Changing a minibinder against nucleoside diphosphate kinase

The target is nucleoside diphosphate kinase from Methanoculleus marisnigri.

Target sequence: MDRTFVMVKPDGVQRGLVGEIVSRFEAKGLKLVGAKLELLPEGRVVEQYREHLEKPFFPGLKAYIMSGPCFLMAWEGKGVVAVVRRMVGATNPAEAAPGSIRGNFALDIGRNVIHASDSPESAARELGIHFAAGELVDYSRIDEPVLYE

Starting binder sequence: QQWSSPNPKEAQMMAGAAYDMLLDAAPDDSDEGLEAPVQIGSEVLVANGAMTREEADDYMDAALEDIRRRRER

Folding the sequences together gives this model.
Amino acid sequence: MDRTFVMVKPDGVQRGLVGEIVSRFEAKGLKLVGAKLELLPEGRVVEQYREHLEKPFFPGLKAYIMSGPCFLMAWEGKGVVAVVRRMVGATNPAEAAPGSIRGNFALDIGRNVIHASDSPESAARELGIHFAAGELVDYSRIDEPVLYE
Amino acid sequence: QQWSSPNPKEAQMMAGAAYDMLLDAAPDDSDEGLEAPVQIGSEVLVANGAMTREEADDYMDAALEDIRRRRER
């Protein structure tokens, strides 16, 4: 079982989307193993985006991410990094045509409200940045035998 | 409604959100697929008074080039 990091960004929290996002991941069969609402301290933002520190884009990025509380989560499941990326970037596969990518009118700044780790390596790093060991929980879902072979 | 420009911190934050949109999309979208987010970023920056049209287009083009270079690594 793999784990991934998911964060609802400040605009997503302010829009009240946390509950719907959690519900979608649970309905998919993913296991929640950590969750917290937090105003991110600067040090963790710097660590999260350390490859971008020298870029002219970073000061604005930091200001945006620190502009309000984020809802940080850890999710567990088989292939969870890829599953979650697919869910958060979701266009219906049948709608991969330009219309679904036309999110230029529906995907204004601030509508892209979820961060999800883009690889298993990034997931491990980001979980280590944002969660202490005691903030992640080991348990079994009662339906795991049905969800997996 | 007062149409004065946002203060420098607000403009900086808006530019950051536009960059963040591209950064989140990049692992999953083709270079062609990123053209729509680039256009959206420019339009939002202009509409909110954060940048002139030329500044916003230049900013988003630079952000896209940064994303493309990172994807090649």

Every structure and every effect on binding here is a computed estimate, plausible perhaps, but never measured.

What does D24N/Y59Q do to the starting binder, our first template?

Prediction: The pair is computed to be strongly unfavorable. In the template, Asp24 on the first helix forms a salt bridge with target Lys9, while Tyr59 on the third helix rests against target Phe57. The variant gives up both a charge and an aromatic ring, and cannot be placed reliably on the target. Either loss could be responsible, and the template stays as it is.

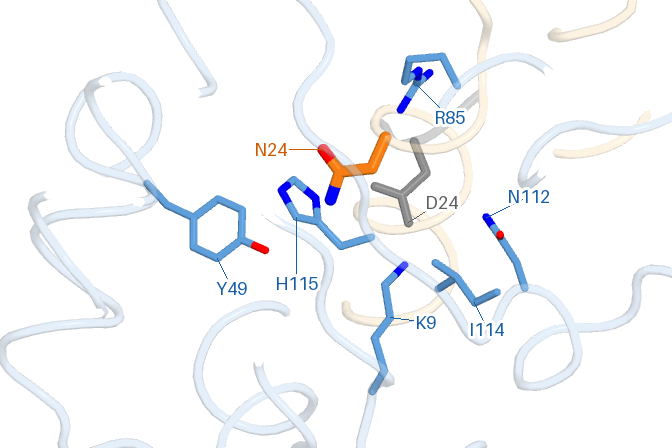
D24N overlaid on the template's pose, with the old side chain gray, the new one orange, and target residues including Lys9, Arg85 and His115 blue. Dashes in these pictures mark polar contacts in a single prediction; the description keeps to bonds found in a majority of the models.

How does D24Q fare on its own?

Prediction: This change is computed to be very unfavorable. Glutamine can form hydrogen bonds, but it is longer than aspartate and offers no charge to target Lys9. No dependable complex emerges, which suggests that polarity alone is not enough here.

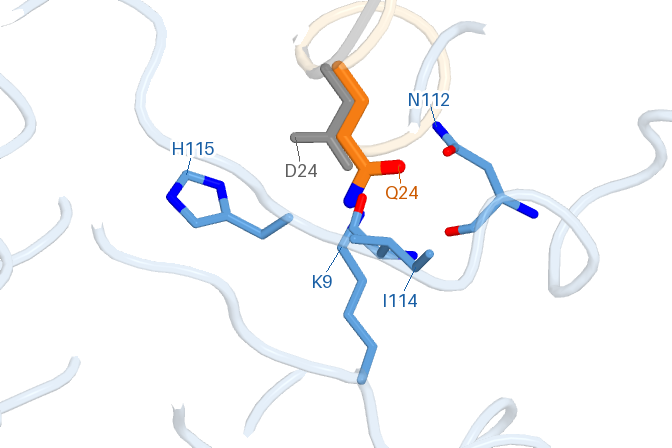
D24Q on the template's pose, near target Lys9, Asn112 and His115.

What about D24A?

Prediction: Alanine, too, is computed to be strongly unfavorable, and the binder's position becomes uncertain. So small a side chain is unlikely to crowd anything, so the missing carboxylate and its bridge to target Lys9 are the likelier explanation.

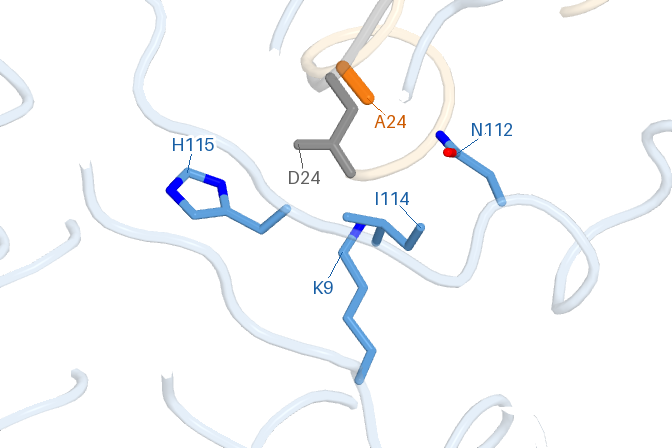
D24A on the template's pose, near target Lys9, Ile114 and His115.

What happens with L23F/Y59F?

Prediction: The effect is computed to be highly unfavorable. Binder Leu23, on the first helix, normally nestles against target Tyr49 and His52, where a rigid ring may not fit. Binder position 59 keeps its ring but loses its hydroxyl. Without a trustworthy structure for the variant, neither change can be singled out.

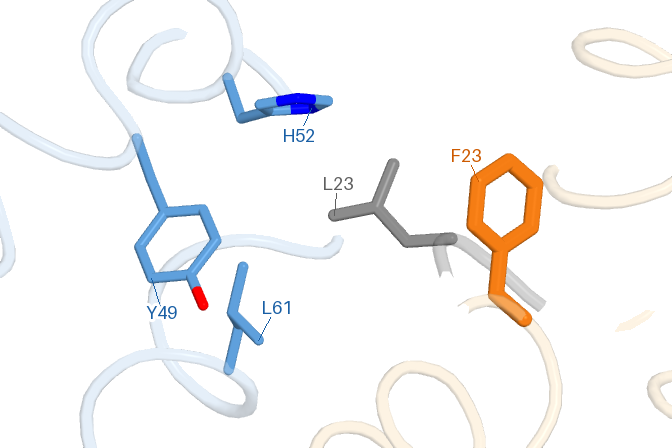
L23F on the template's pose, among target Tyr49, His52 and Leu61.

How does Q12W/L23E compare with the template?

Prediction: It is computed to be strongly unfavorable, with no clear binding arrangement. Binder Gln12, early in the first helix, lies against target Pro59 and Gly60, and tryptophan needs much more room. Glutamate puts a charge where binder Leu23 supplied nonpolar packing. Both are plausible costs.

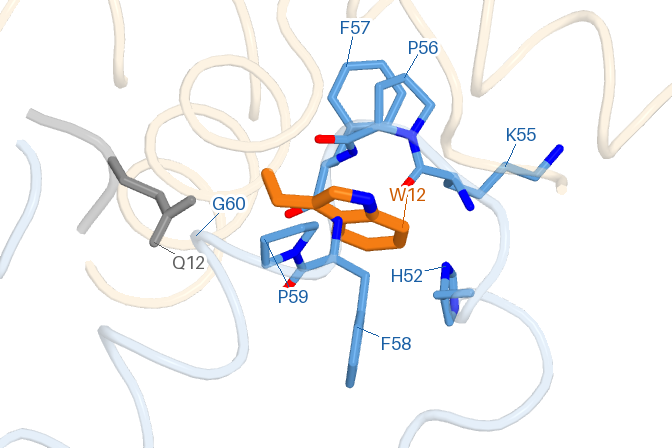
Q12W on the template's pose, near target Phe57, Pro59 and Gly60.

What follows from D24V?

Prediction: Valine is computed to be very unfavorable. It is close to aspartate in size, but branched and nonpolar, with nothing to pair with target Lys9. As with the other neutral residues tried here, the binder finds no convincing placement.

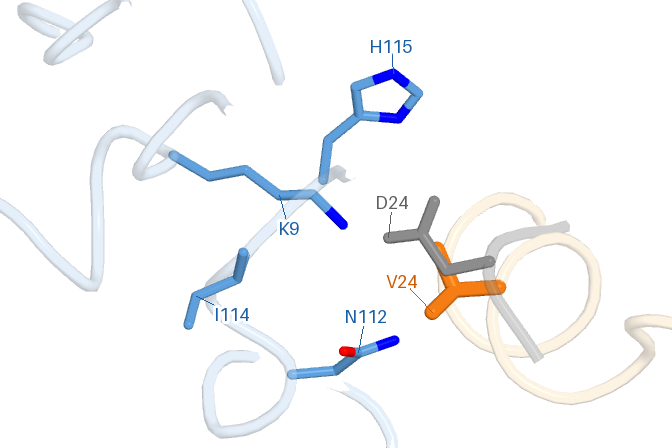
D24V on the template's pose, beside target Lys9, Asn112 and Ile114.

What is the effect of Y19E/D28T?

Prediction: Together these first-helix changes are computed to be strongly unfavorable. Binder Tyr19 lies against target Phe57 and Leu61 and hydrogen bonds to His52, while binder Asp28 forms a salt bridge with target Arg85. Glutamate seems a poor match for that hydrophobic patch, and threonine cannot keep the bridge, though the new complex is too uncertain to inspect.

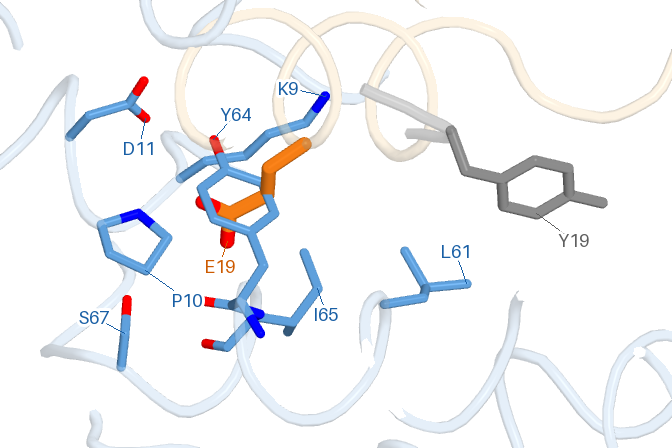
Y19E on the template's pose, with target Lys9, Leu61 and Tyr64.

What does D20A do?

Prediction: The change is computed to be favorable, and this variant becomes the template. Binder Asp20, midway along the first helix, bridges to target Lys9 and touches Leu61 and Tyr64. Alanine keeps only the Tyr64 contact, while binder Asp24 gains packing against target His115. Perhaps a charge beside those hydrophobic side chains costs more than it returns when Asp24 already pairs with the lysine. Salt bridges to the same residue need not be equally valuable.

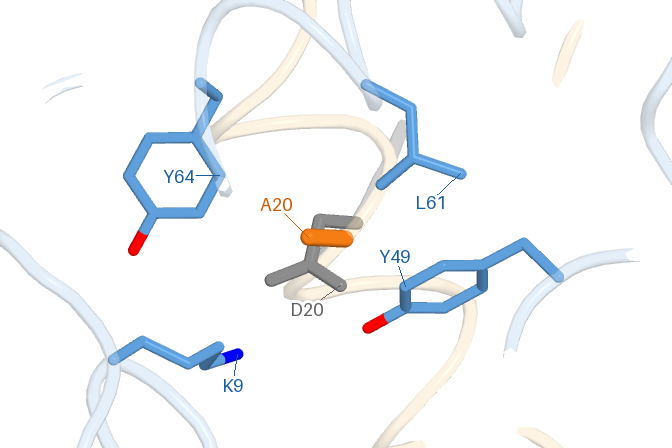
D20A with target Lys9, Tyr49, Leu61 and Tyr64.

With Ala20 in place, how does Q12K/Y59W fare?

Prediction: This variant is computed to be highly unfavorable, and its placement is unreliable. Lysine adds a charge near target Pro59 and Gly60, and tryptophan enlarges the ring that meets target Phe57. Staying aromatic at binder position 59 does not ensure that a pair of changes is tolerated.

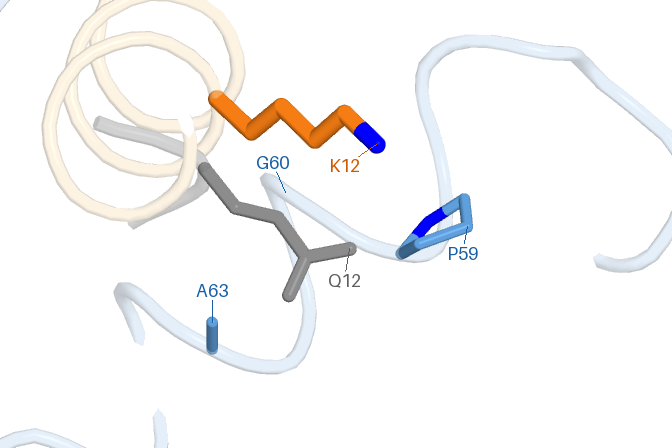
Q12K beside target Pro59, Gly60 and Ala63.

And Q12Y/Y59K, at the same positions?

Prediction: The outcome is again computed to be strongly unfavorable. Binder position 12 gains a bulky ring, while position 59 loses the one that lay against target Phe57. No well-defined complex results. Since neither position is changed alone, their separate importance stays unknown.

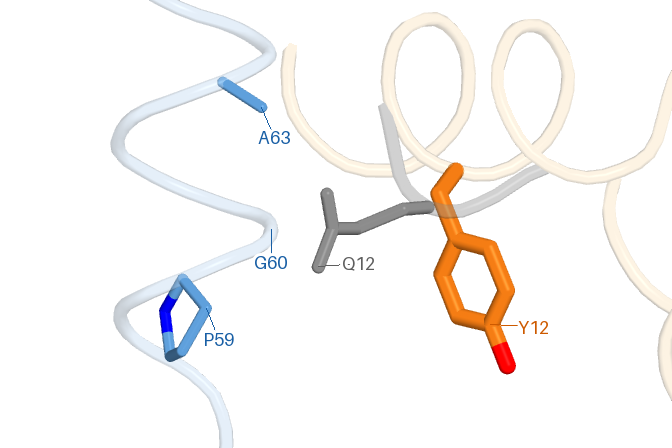
Q12Y on the template's pose, beside target Pro59, Gly60 and Ala63.

What comes of M13H/P27H?

Prediction: These first-helix changes are computed to be very unfavorable. Binder Met13 lies against target Ala63 and Tyr64, whereas His13 meets Ser67 instead. Binder Pro27 sits against target Asp118, whereas His27 only grazes Asp118 and Arg85. Target Arg85 also loses its salt bridge with binder Asp28 and its backbone hydrogen bond with binder Asp24, so the cost may extend beyond the changed residues.

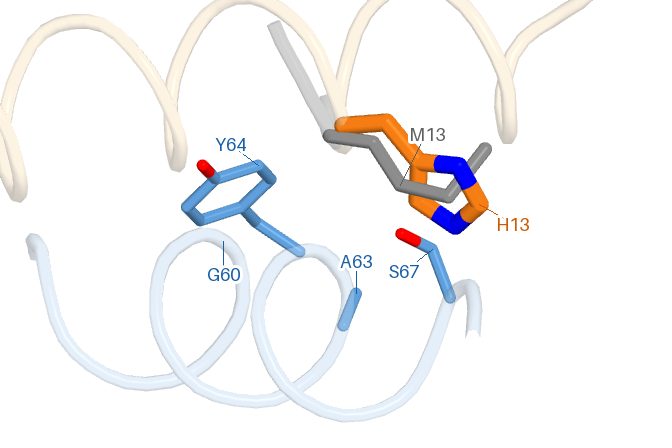
M13H with target Gly60, Ala63, Tyr64 and Ser67.

How does the template respond to D24L/A25V?

Prediction: The pair is computed to be strongly unfavorable, leaving the binding geometry unresolved. Leucine can reproduce neither binder Asp24's bridge to target Lys9 nor the hydrogen bond it makes to target His115 in this template. Binder Ala25 only brushes target Arg85 and Arg111. Given the earlier single changes, losing Asp24 could be explanation enough.

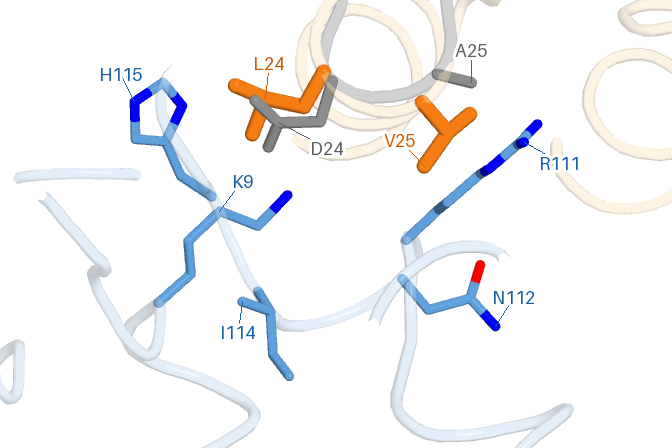
D24L/A25V on the template's pose, near target Lys9, Arg111 and His115.

What happens with M13I/D29E?

Prediction: This pair is computed to be favorable, and both changes join the template. Binder Ile13 keeps methionine's contacts with target Ala63 and Tyr64 and adds Ser67, so a branched hydrophobic side chain appears to suit this helical surface. Binder position 29, in a loop, has no consistent target contact before or after. The contacts point toward Ile13, but no variant separates the two changes.

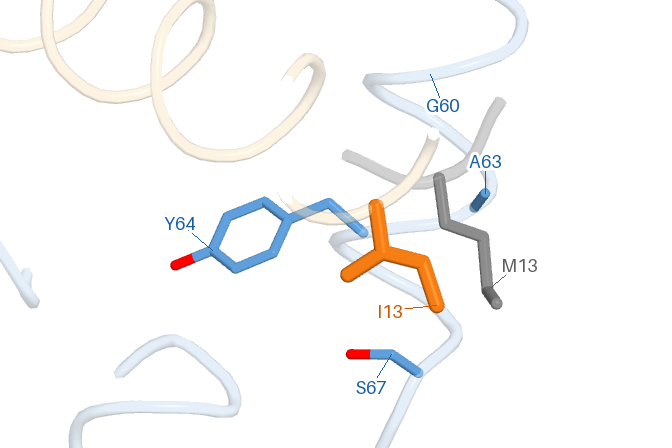
M13I with target Gly60, Ala63, Tyr64 and Ser67.

What does D24N do alone in this template?

Prediction: It is computed to be highly unfavorable, with no credible bound arrangement. Asparagine has nearly the shape of aspartate but lacks its charge. That makes this the cleanest indication that the site at target Lys9 and His115 calls for a negative group.

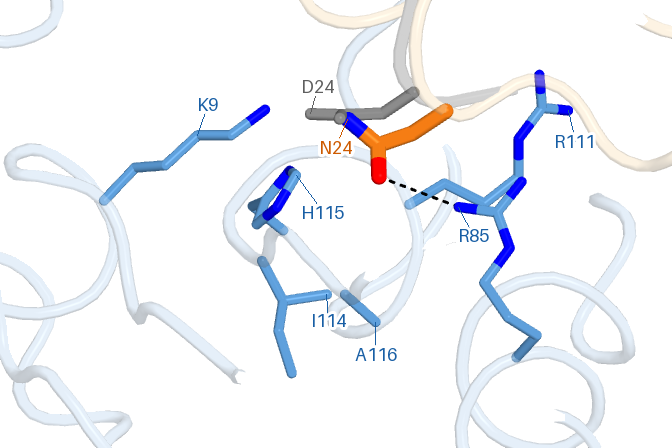
D24N with target Lys9, Arg85 and His115.

How does A17I/Y19R fare?

Prediction: The combination is computed to be strongly unfavorable. Binder Ala17 sits against target Tyr64, where isoleucine may be too large. Arginine trades the ring of binder Tyr19 for a flexible, charged chain beside target Phe57 and Leu61. The variant cannot be positioned with confidence, so both explanations remain guesses.

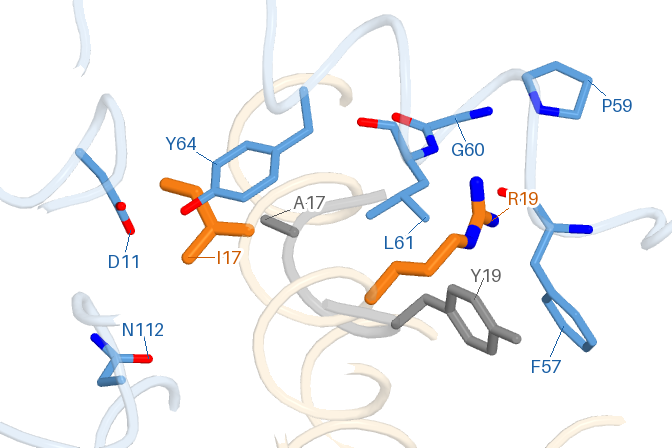
A17I/Y19R on the template's pose, with target Phe57, Leu61 and Tyr64.

What is the effect of I13V/D28N?

Prediction: It is computed to be roughly neutral, and the template is kept. Binder Val13 holds on to target Ala63 and Tyr64 but no longer reaches Ser67. Binder Asn28 replaces the salt bridge to target Arg85 with packing and hydrogen bonding, including to its backbone, which may compensate. Elsewhere, binder Tyr19 exchanges its hydrogen bond to target His52 for packing, and binder Ala62 loses touch with target Phe57.

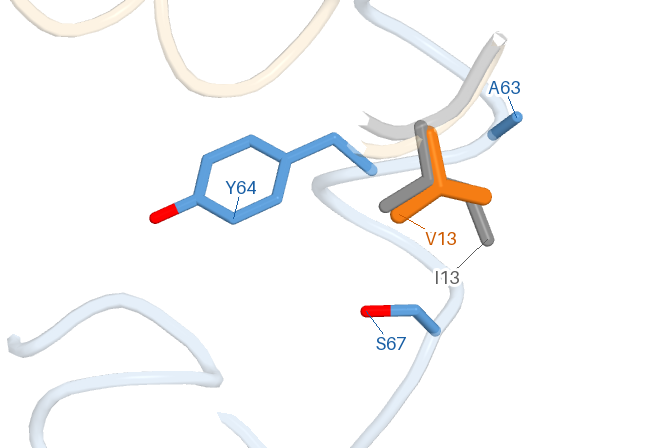
I13V beside target Ala63, Tyr64 and Ser67.

What about M21H/D24M?

Prediction: This variant is computed to be very unfavorable and has no settled position on the target. Binder Met21 makes only glancing contact with target Lys9 and Asn112, and the effect of histidine there is unclear. Methionine at binder position 24 removes the carboxylate serving target Lys9 and His115, which probably suffices to explain the result.

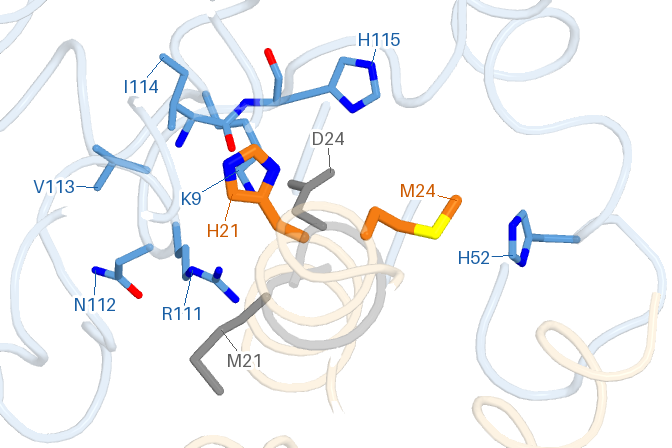
M21H/D24M on the template's pose, near target Lys9, Asn112 and His115.

What follows from G16L?

Prediction: Leucine here is computed to be strongly unfavorable. Binder Gly16, on the first helix, lies just within reach of target Gly60, Leu61 and Tyr64. That might look like a gap to fill, yet the variant yields no reliable complex. The absence of a side chain probably lets the helices approach closely.

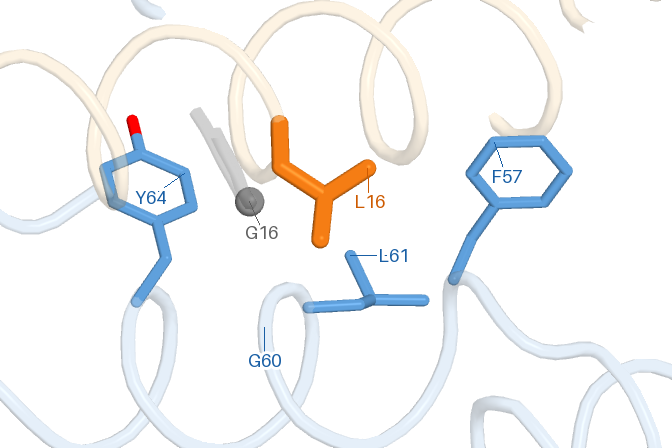
G16L on the template's pose, facing target Gly60, Leu61 and Tyr64.

How does E10L/R70D compare with the template?

Prediction: The pair is computed to be favorable, and both changes are kept. Binder Arg70, on the third helix, forms a salt bridge with target Glu51 and a hydrogen bond with His52. Asp70 instead pairs with target Lys55, as binder Asp66 does, and may suit that lysine better than a positive neighbor would. Binder Tyr19 loses its hydrogen bond to target His52. Binder position 10 has no lasting target contact either way, though leucine could help by stabilizing the first helix, so the credit cannot be assigned.

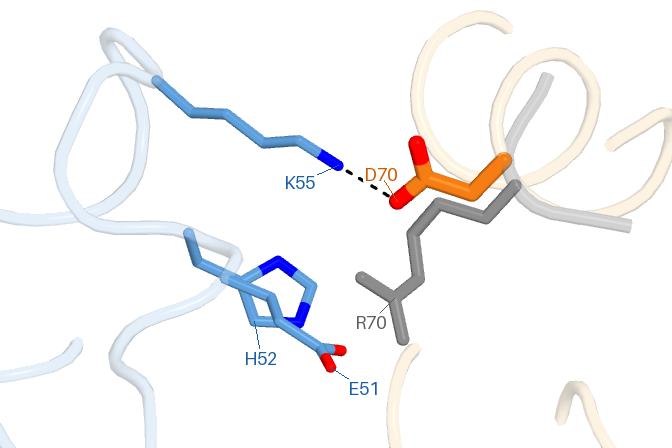
R70D with target Glu51, His52 and Lys55.

The best design overall carries E10L/M13I/D20A/D29E/R70D and is computed to be far more favorable than the start.

Final binder sequence: QQWSSPNPKLAQIMAGAAYAMLLDAAPDESDEGLEAPVQIGSEVLVANGAMTREEADDYMDAALEDIRRDRER

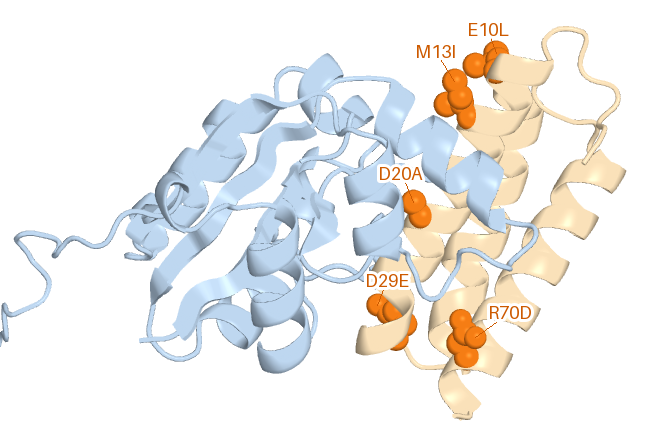
The whole final complex, with the target pale blue, the binder pale orange, and side chains that differ from the start as orange spheres.

For this target, the predictions most clearly favor aspartate at binder position 24, facing target Lys9 and His115. Every replacement tried, even asparagine, is computed to be strongly unfavorable. Charge seems less important at binder position 28, where asparagine is tolerated against target Arg85 alongside I13V, and at position 20 alanine is preferred to aspartate.

Along the rest of the first helix, the predictions favor small residues at binder positions 16, 17 and 20, opposite target Tyr64, with larger nonpolar or aromatic ones around them. Binder Ile13 covers target Ala63, Tyr64 and Ser67, binder Tyr19 meets target Phe57 and Leu61, and binder Leu23 meets target Tyr49, His52 and Leu61. Tyr19's hydrogen bond appears dispensable. On the third helix, the favored design keeps Tyr59 against target Phe57 and presents Asp66 and Asp70 to target Lys55.

The predictions argue against neutralizing binder Asp24 or putting a bulky residue in place of Gly16. Less certainly, because the evidence comes from paired changes, they also discourage charges at binder positions 19, 23 and 59, larger side chains at 12 and 17, and histidines at 13 and 27.